The target is a DUF1798 family protein from Bacillaceae.

Target sequence: MDKSFILEQTKKLIEYNHRADEIFEQVKAEGKERDFYSEVKPFADDVHLLAREWAEAVKSWMKVESLSYLYPLQVDQAADNISNVAIQAFYPKTSLSRFKSHVQSVEFTLQNILREAERKLK

Starting nanobody, numbered sequentially along the chain: QVQLVETGGGLVQPGGSLRLSCTASGFISHILYTTWYRQAPGKQRELVAVIFFNVDITNYTDSVRGRFTISRDNTKNMVYLQMNSLKPEDTAVYYCNVFLSDSWGQGTQVTVSS

Here is the predicted structure of the unmutated complex.
Amino acid sequence: MDKSFILEQTKKLIEYNHRADEIFEQVKAEGKERDFYSEVKPFADDVHLLAREWAEAVKSWMKVESLSYLYPLQVDQAADNISNVAIQAFYPKTSLSRFKSHVQSVEFTLQNILREAERKLK
Amino acid sequence: QVQLVETGGGLVQPGGSLRLSCTASGFISHILYTTWYRQAPGKQRELVAVIFFNVDITNYTDSVRGRFTISRDNTKNMVYLQMNSLKPEDTAVYYCNVFLSDSWGQGTQVTVSS
Repeated sequence: MDKSFILEQTKKLIEYNHRADEIFEQVKAEGKERDFYSEVKPFADDVHLLAREWAEAVKSWMKVESLSYLYPLQVDQAADNISNVAIQAFYPKTSLSRFKSHVQSVEFTLQNILREAERKLK
Repeated sequence: QVQLVETGGGLVQPGGSLRLSCTASGFISHILYTTWYRQAPGKQRELVAVIFFNVDITNYTDSVRGRFTISRDNTKNMVYLQMNSLKPEDTAVYYCNVFLSDSWGQGTQVTVSS
């Protein structure tokens, strides 16, 4: 288990979460769905693959170190949520309040894991 | 590993209907979406429809919107493409594909001729 890899993955997921939020703002403002093959698929695939790899790495890390206020279920939920957010961002009919709630929940978990990774690696 | 089999194609007159089936077998956890593509002779494979499994979202290419419906039967691990108001332009081999699959099945031929 490579703690610097977990640090980099978590930072990238935070970046993806912010990008999804930006995409949704644009999509909601335009009121038009985006093309699946050229826009939705590349982003959704990348987010989902990284989220799954990240979740497994973090859970393996949790087996050997005590992380404050973090449980494996929260890691899995964050991975599921960011995967869904990455798709929903491209569709203007997505509920604004539910989307923002999921983005915020993902952000909270990612920032906690980032904090623990920075503390324990340095 | 996922194996995909397309069925339900055939010969139909313009204005007719067909229902295509995509049967997935093997390891199917973490499949994010299923797609239908089609390829007419001498043309590039083009997207027809997509269904996302964990969210309530379907989408279609403009030429089939309102005529085709993609759906899923979770109890049977099947995805369908209901094709109504078929036109000669819909003549193609239809393929289903899943998240991250780089391999294609043999497809199912749909022929719409007057």

All structures and effects here are computed, not measured by experiment.

Problem: Would replacing both L with F at position 32 and I with F at position 57 make predicted binding weaker or stronger than in the starting baseline?

Solution: Much weaker, most likely. In CDR1, F32 keeps leucine's contacts with target A44, H48 and I87 and adds S83. In CDR2, F57 stays on target Y91 but trades Q88 for F36 and I87. Binder H30 loses its hydrogen bonds to target H48 and R52, and binder F52 leaves Y91. The added bulk may displace neighbours, though neither replacement can be blamed alone.

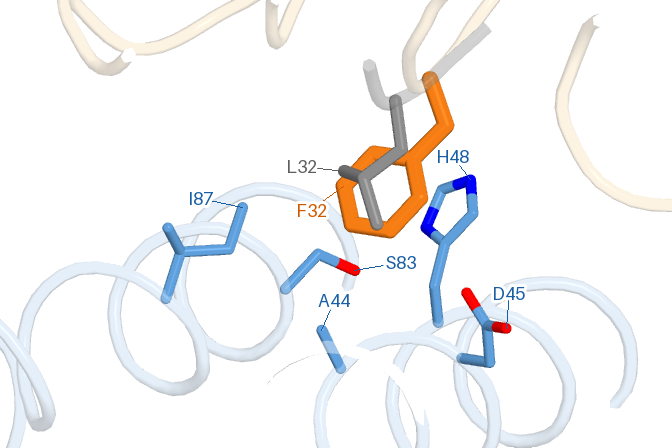
L to F at position 32 near target A44, H48, S83 and I87, with the old side chain gray, the new one orange and target residues blue. Here and below, any dashes link polar atoms that lie close in one sampled model; the discussion ignores those that don't recur across predictions.

Problem: With I to K at position 28 and H to R at position 30, is the nanobody expected to keep, gain or lose binding?

Solution: Likely to keep it. Position 28 in CDR1 has no steady target contact either way. H30 hydrogen bonds to target H48 through backbone and to R52, against which it also rests. R30 instead forms a salt bridge with target D80, perhaps an even exchange. The baseline stands.

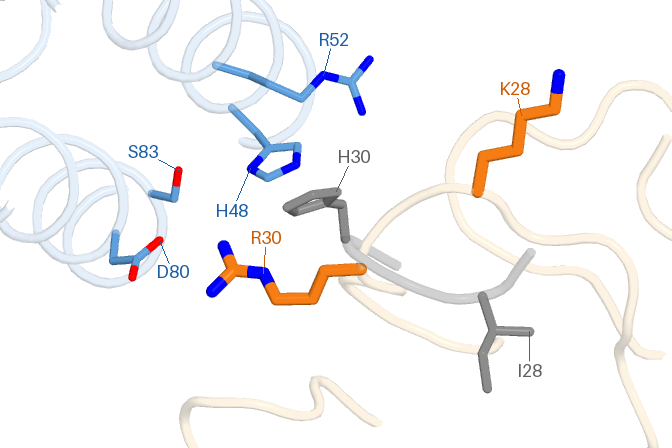
I to K at position 28 and H to R at position 30, with target H48, R52 and D80.

Problem: Should we expect F to L at position 53 to leave binding intact, or change it?

Solution: Leave it intact, by prediction. Neither side chain at this CDR2 position steadily touches the target, so the ring appears dispensable. The replacement is not carried forward.

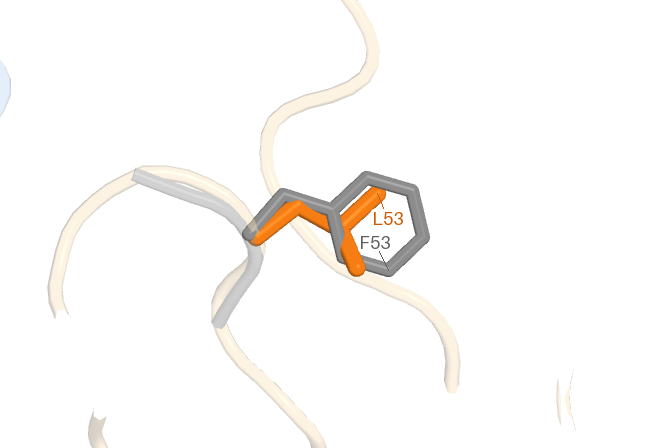
F to L at position 53, with no target residue close enough to draw.

Problem: Which label fits the predicted effect of I to S at position 57: beneficial, detrimental or neutral?

Solution: Detrimental. I57 lies against target Q88 and Y91, whereas the small, polar serine only grazes Y91. Binder Y33 also loses a hydrogen bond to target K41, and binder F99 leaves L49. This patch seems to need more nonpolar surface than serine offers.

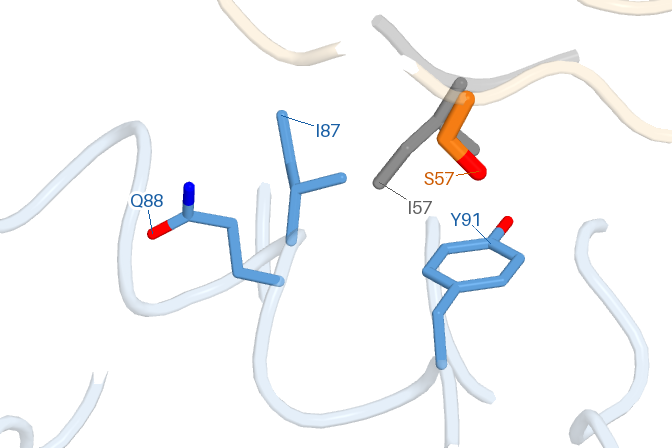
I to S at position 57, with target I87, Q88 and Y91.

Problem: In what direction, if any, would F to V at position 52 move predicted binding?

Solution: Downward. This CDR2 ring nestles among target F36, I87 and Y91, while valine reaches only I87. Binder L32 shifts from target A44 toward S83, binder H30 loses its hydrogen bond to target R52, and binder Y37 meets the target's own Y37. That new contact apparently cannot replace the aromatic packing.

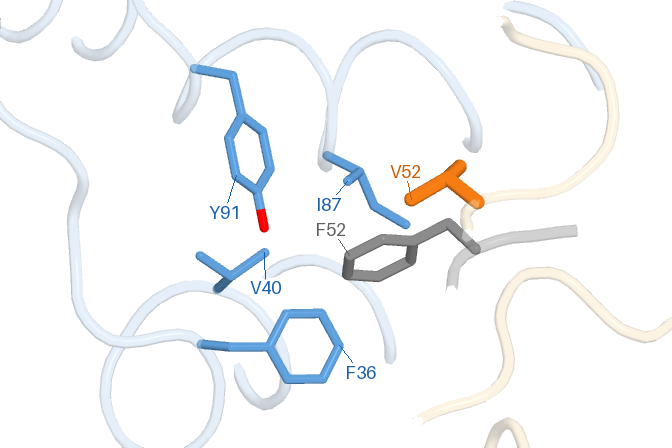
F to V at position 52, with target F36, I87 and Y91.

Problem: Is the interaction likely to be reinforced by F to W at position 99?

Solution: Yes, likely reinforced. In CDR3, F99 rests on target D45, H48 and L49. Tryptophan keeps the packing on H48 and L49 and hydrogen bonds to D45. Its ring NH, which phenylalanine lacks, suits a carboxylate beside a packing surface and plausibly explains the gain. Binder N59 also gains a hydrogen bond to target Y91. This variant becomes the baseline.

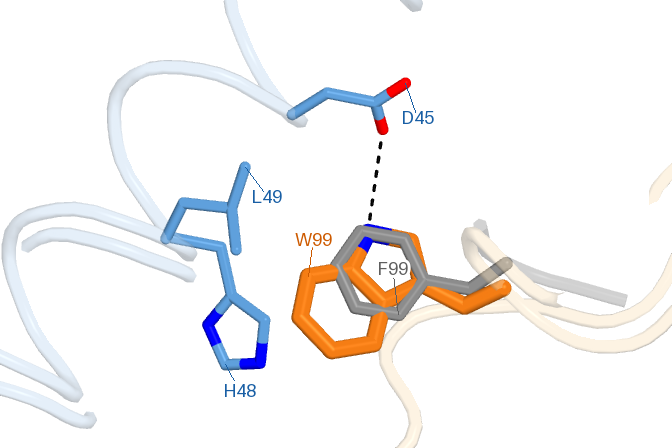
F to W at position 99, with target D45, H48 and L49.

Problem: Would the variant with Y to L at position 33 be predicted to bind more weakly than the baseline, or more strongly?

Solution: Far more weakly, most likely. Y33 in CDR1 presses against target F36 and D45 and hydrogen bonds to D45. With leucine, no reliable bound arrangement emerges, so its contacts cannot be read. Losing both ring and hydroxyl may remove an anchor.

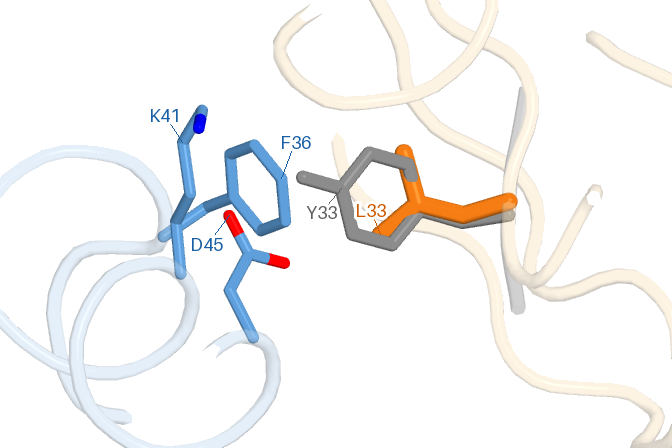
Y to L at position 33, laid onto the earlier design's pose, with target F36, K41 and D45.

Problem: Is a variant with Y to I at position 33 and I to T at position 57 expected to keep, gain or lose binding?

Solution: Likely to lose a great deal. Isoleucine cannot supply tyrosine's hydrogen bond to target D45, and threonine offers less nonpolar surface to target Q88 and Y91. The model cannot place this nanobody with confidence, and the two effects cannot be separated.

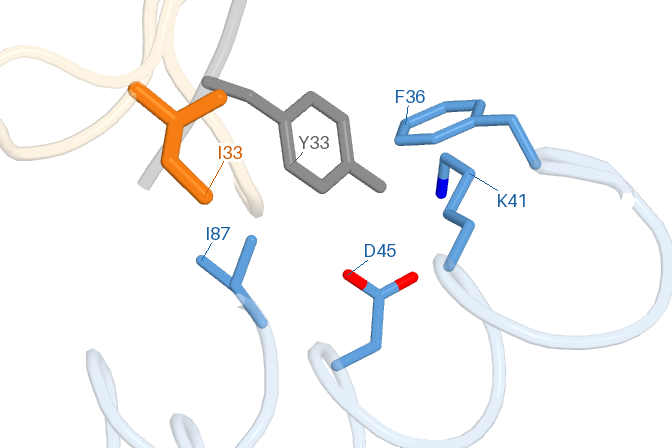
Y to I at position 33, with target F36, K41, D45 and I87.

Problem: With W99 now in the baseline, should we expect F to V at position 52 to leave binding intact, or change it?

Solution: Change it for the worse, the prediction says. Valine keeps target I87 but gives up F36, and binder T35 leaves F36 too. Binder N59 moves against F36 and framework L47 reaches target Y37, seemingly without making up for the ring.

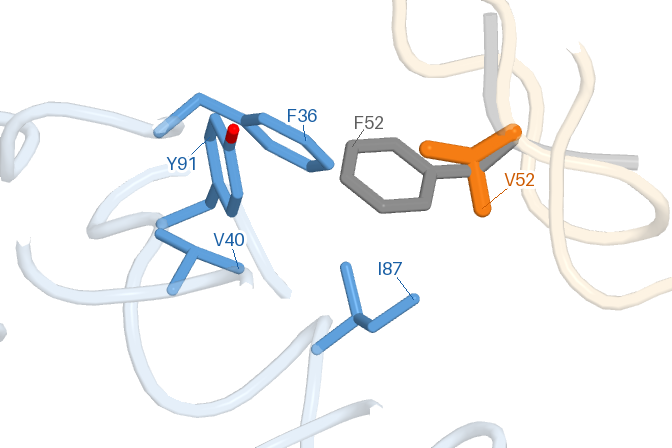
F to V at position 52 in the W99 design, with target F36, V40 and I87.

Problem: Is I to P at position 31 predicted to be beneficial, detrimental or neutral?

Solution: Beneficial. Neither residue makes steady contact with the target, so contacts do not explain the gain. Proline restricts the backbone and might steady CDR1 between H30 and L32, which both touch the target. P31 joins W99 in the baseline.

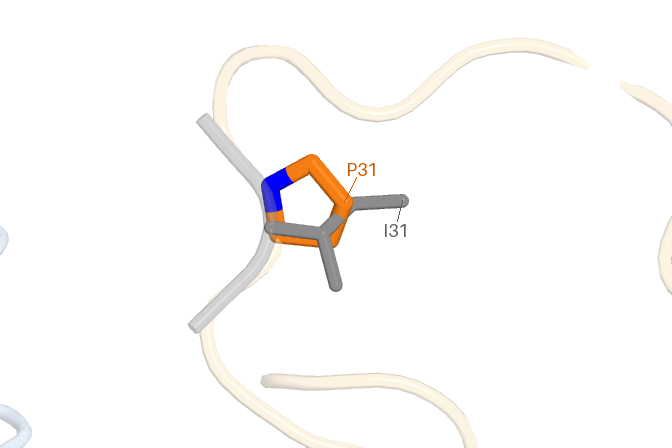
I to P at position 31, with no target residue near enough to show.

Problem: Which way, if any, would F to T at position 53 together with L to G at position 100 move predicted binding?

Solution: Upward. Position 53 stays clear of the target. In CDR3, L100 only brushes target D45, and glycine makes no lasting contact. Binder Y33 even loses a hydrogen bond to target K41. The contacts offer no explanation, and neither replacement earns the credit alone. Both enter the baseline.

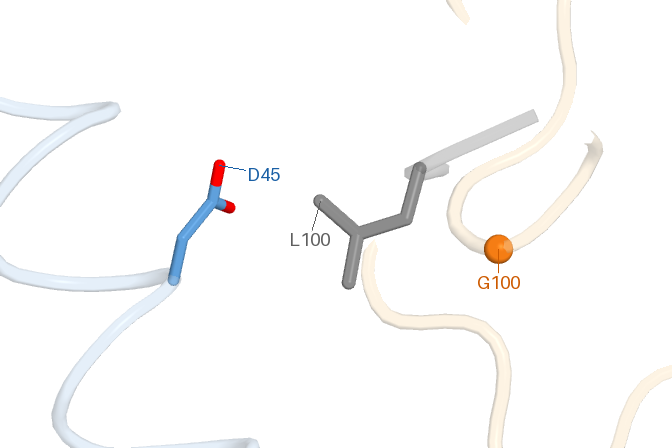
L to G at position 100, with target D45.

Problem: Is L to S at position 32 likely to reinforce the interaction?

Solution: No, it is likely to undermine it severely. Leucine fits against target A44, H48 and I87, while serine holds none of them, and binder V55 slips off I87. Serine is probably too short and polar for this largely hydrophobic spot.

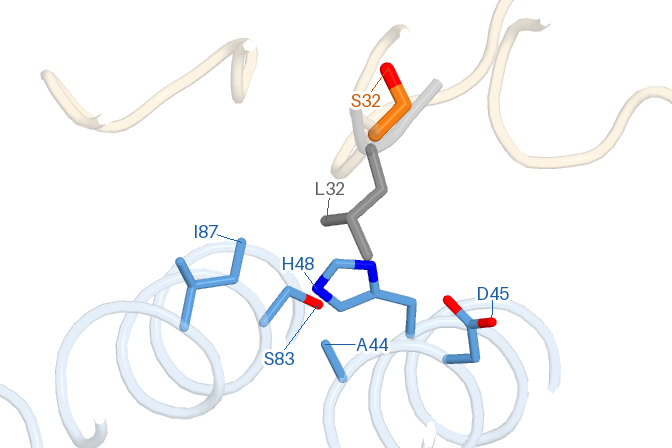
L to S at position 32, with target A44, H48 and I87.

Problem: Would T to S at position 35 give weaker or stronger predicted binding than the baseline?

Solution: Probably neither; roughly equal. Removing a methyl group costs this CDR1 residue its contact with target F36. That seems a minor contribution, perhaps because binder Y33, L47, V50 and F52 still surround the ring. The baseline keeps T35.

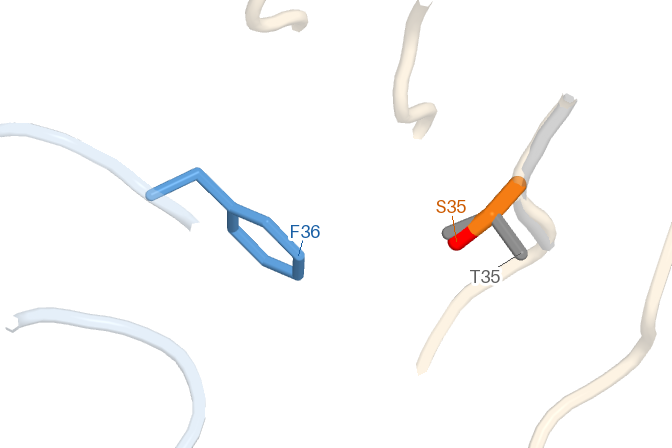
T to S at position 35, with target F36.

Problem: Is the variant with T to S at position 34 expected to keep, gain or lose binding?

Solution: Likely to keep it. This CDR1 position has no steady target contact before or after. Neighbouring T35 loses touch with target F36, again at no evident cost. The baseline is unchanged.

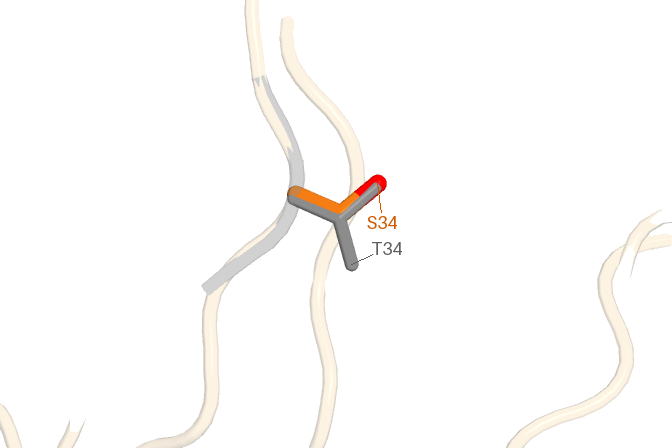
T to S at position 34, with no target residue close enough to draw.

Problem: Should we expect Y to R at position 33 plus F to R at position 52 to leave binding intact, or change it?

Solution: Change it, much for the worse in the model. The original rings both lie on target F36, with Y33 also engaging D45 and F52 engaging I87. The variant finds no trustworthy placement. Flexible, charged side chains probably suit this hydrophobic patch poorly, though this step cannot divide the blame.

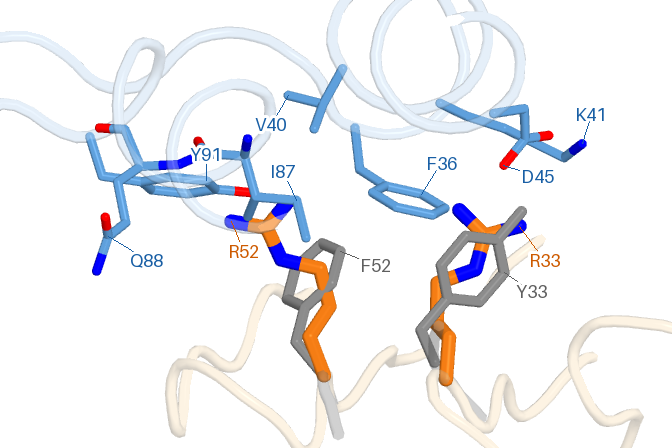
Y to R at position 33 and F to R at position 52, laid onto the earlier design's pose, with target F36, D45 and I87.

Problem: Which predicted label belongs to F to L at position 52: beneficial, detrimental or neutral?

Solution: Strongly detrimental. Like valine, leucine keeps target I87 and loses F36. Binder T35 also leaves F36 and V55 leaves I87, although binder Y33 gains packing on target K41 and L47 on target Y37. Hydrophobicity alone seems insufficient here, with the ring's reach and flat shape apparently needed.

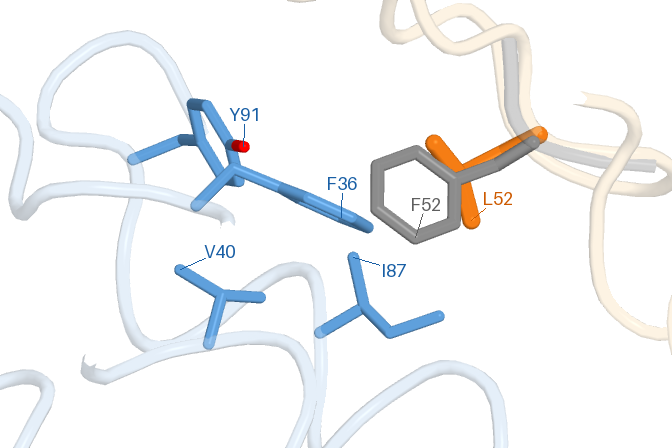
F to L at position 52, with target F36, V40 and I87.

Problem: In what direction, if any, would Y to R at position 33 alone move predicted binding?

Solution: Sharply downward. Arginine could in principle pair with target D45, yet the complex cannot be modelled with confidence even with binder F52 retained. Charge apparently cannot stand in for a ring on target F36, and nearby target K41 may repel it.

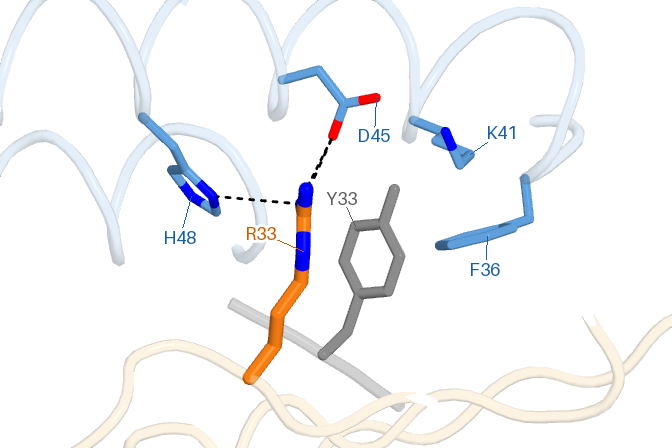
Y to R at position 33, with target F36, K41, D45 and H48.

Problem: Is the interaction likely to be reinforced by H to L at position 30?

Solution: No, likely undermined. Histidine's hydrogen bonds to target H48 and R52 disappear, along with its packing on R52, and leucine finds no steady partner. The earlier arginine variant gained a salt bridge and held level, which suggests that this position benefits from a polar link to the target.

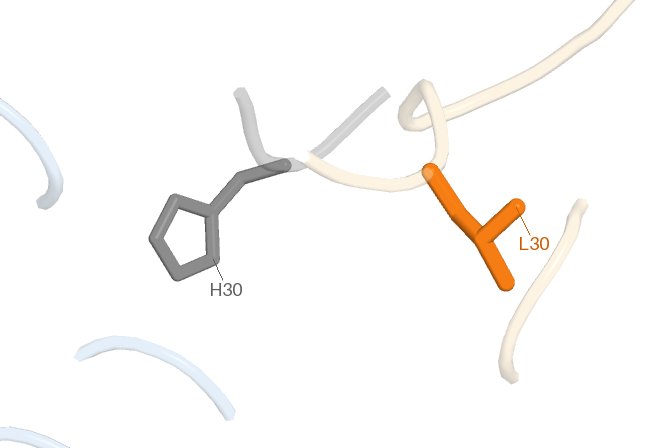
H to L at position 30, with the old binder laid onto the new pose and no target residue close enough to draw.

Problem: Would Y to Q at position 33 make predicted binding weaker than the baseline's, or stronger?

Solution: Much weaker, most likely. Glutamine can donate a hydrogen bond, as tyrosine does to target D45, but has no ring to lay on target F36. No dependable pose results. Taken with leucine and arginine, this suggests that the site needs aromatic packing and hydrogen bonding together.

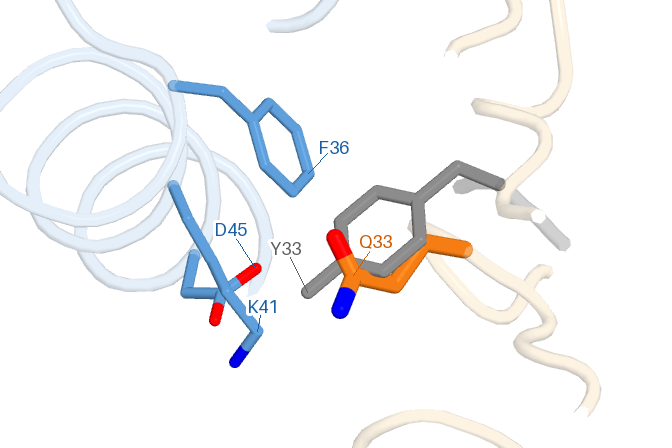
Y to Q at position 33, with target F36, K41 and D45.

The best design overall carries I to P at position 31, F to T at position 53, F to W at position 99 and L to G at position 100. It is predicted to bind far better than the start, with a confidently modelled interface.

Final sequence: QVQLVETGGGLVQPGGSLRLSCTASGFISHPLYTTWYRQAPGKQRELVAVIFTNVDITNYTDSVRGRFTISRDNTKNMVYLQMNSLKPEDTAVYYCNVWGSDSWGQGTQVTVSS

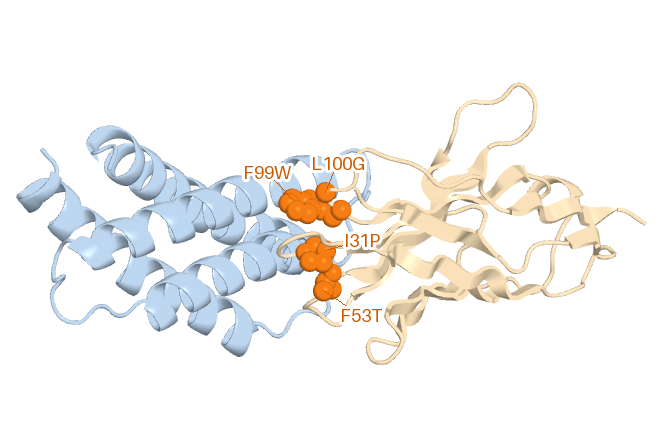
The whole final complex, with the target pale blue, the binder pale orange and side chains that differ from the start as orange spheres.

What does this target want? The predictions favor aromatic rings around its loop residue F36: binder Y33, which also hydrogen bonds to target D45, and binder F52, which bridges to target I87. On the helix bearing D45, H48 and L49, they favor tryptophan at binder position 99, combining packing with a hydrogen bond. They also favor medium-sized hydrophobic side chains, with binder L32 against target A44, H48 and I87, and binder I57 against target Q88 and Y91. Binder position 30 seems best kept polar, as with histidine beside target H48 and R52.

Away from direct contact, the predictions favor P31 and the pairing of T53 with G100, and tolerate serine at 34 or 35. They argue against giving up the ring at 33 or 52, shrinking 32 or 57 to serine, enlarging both of those to phenylalanine at once, or placing leucine at 30.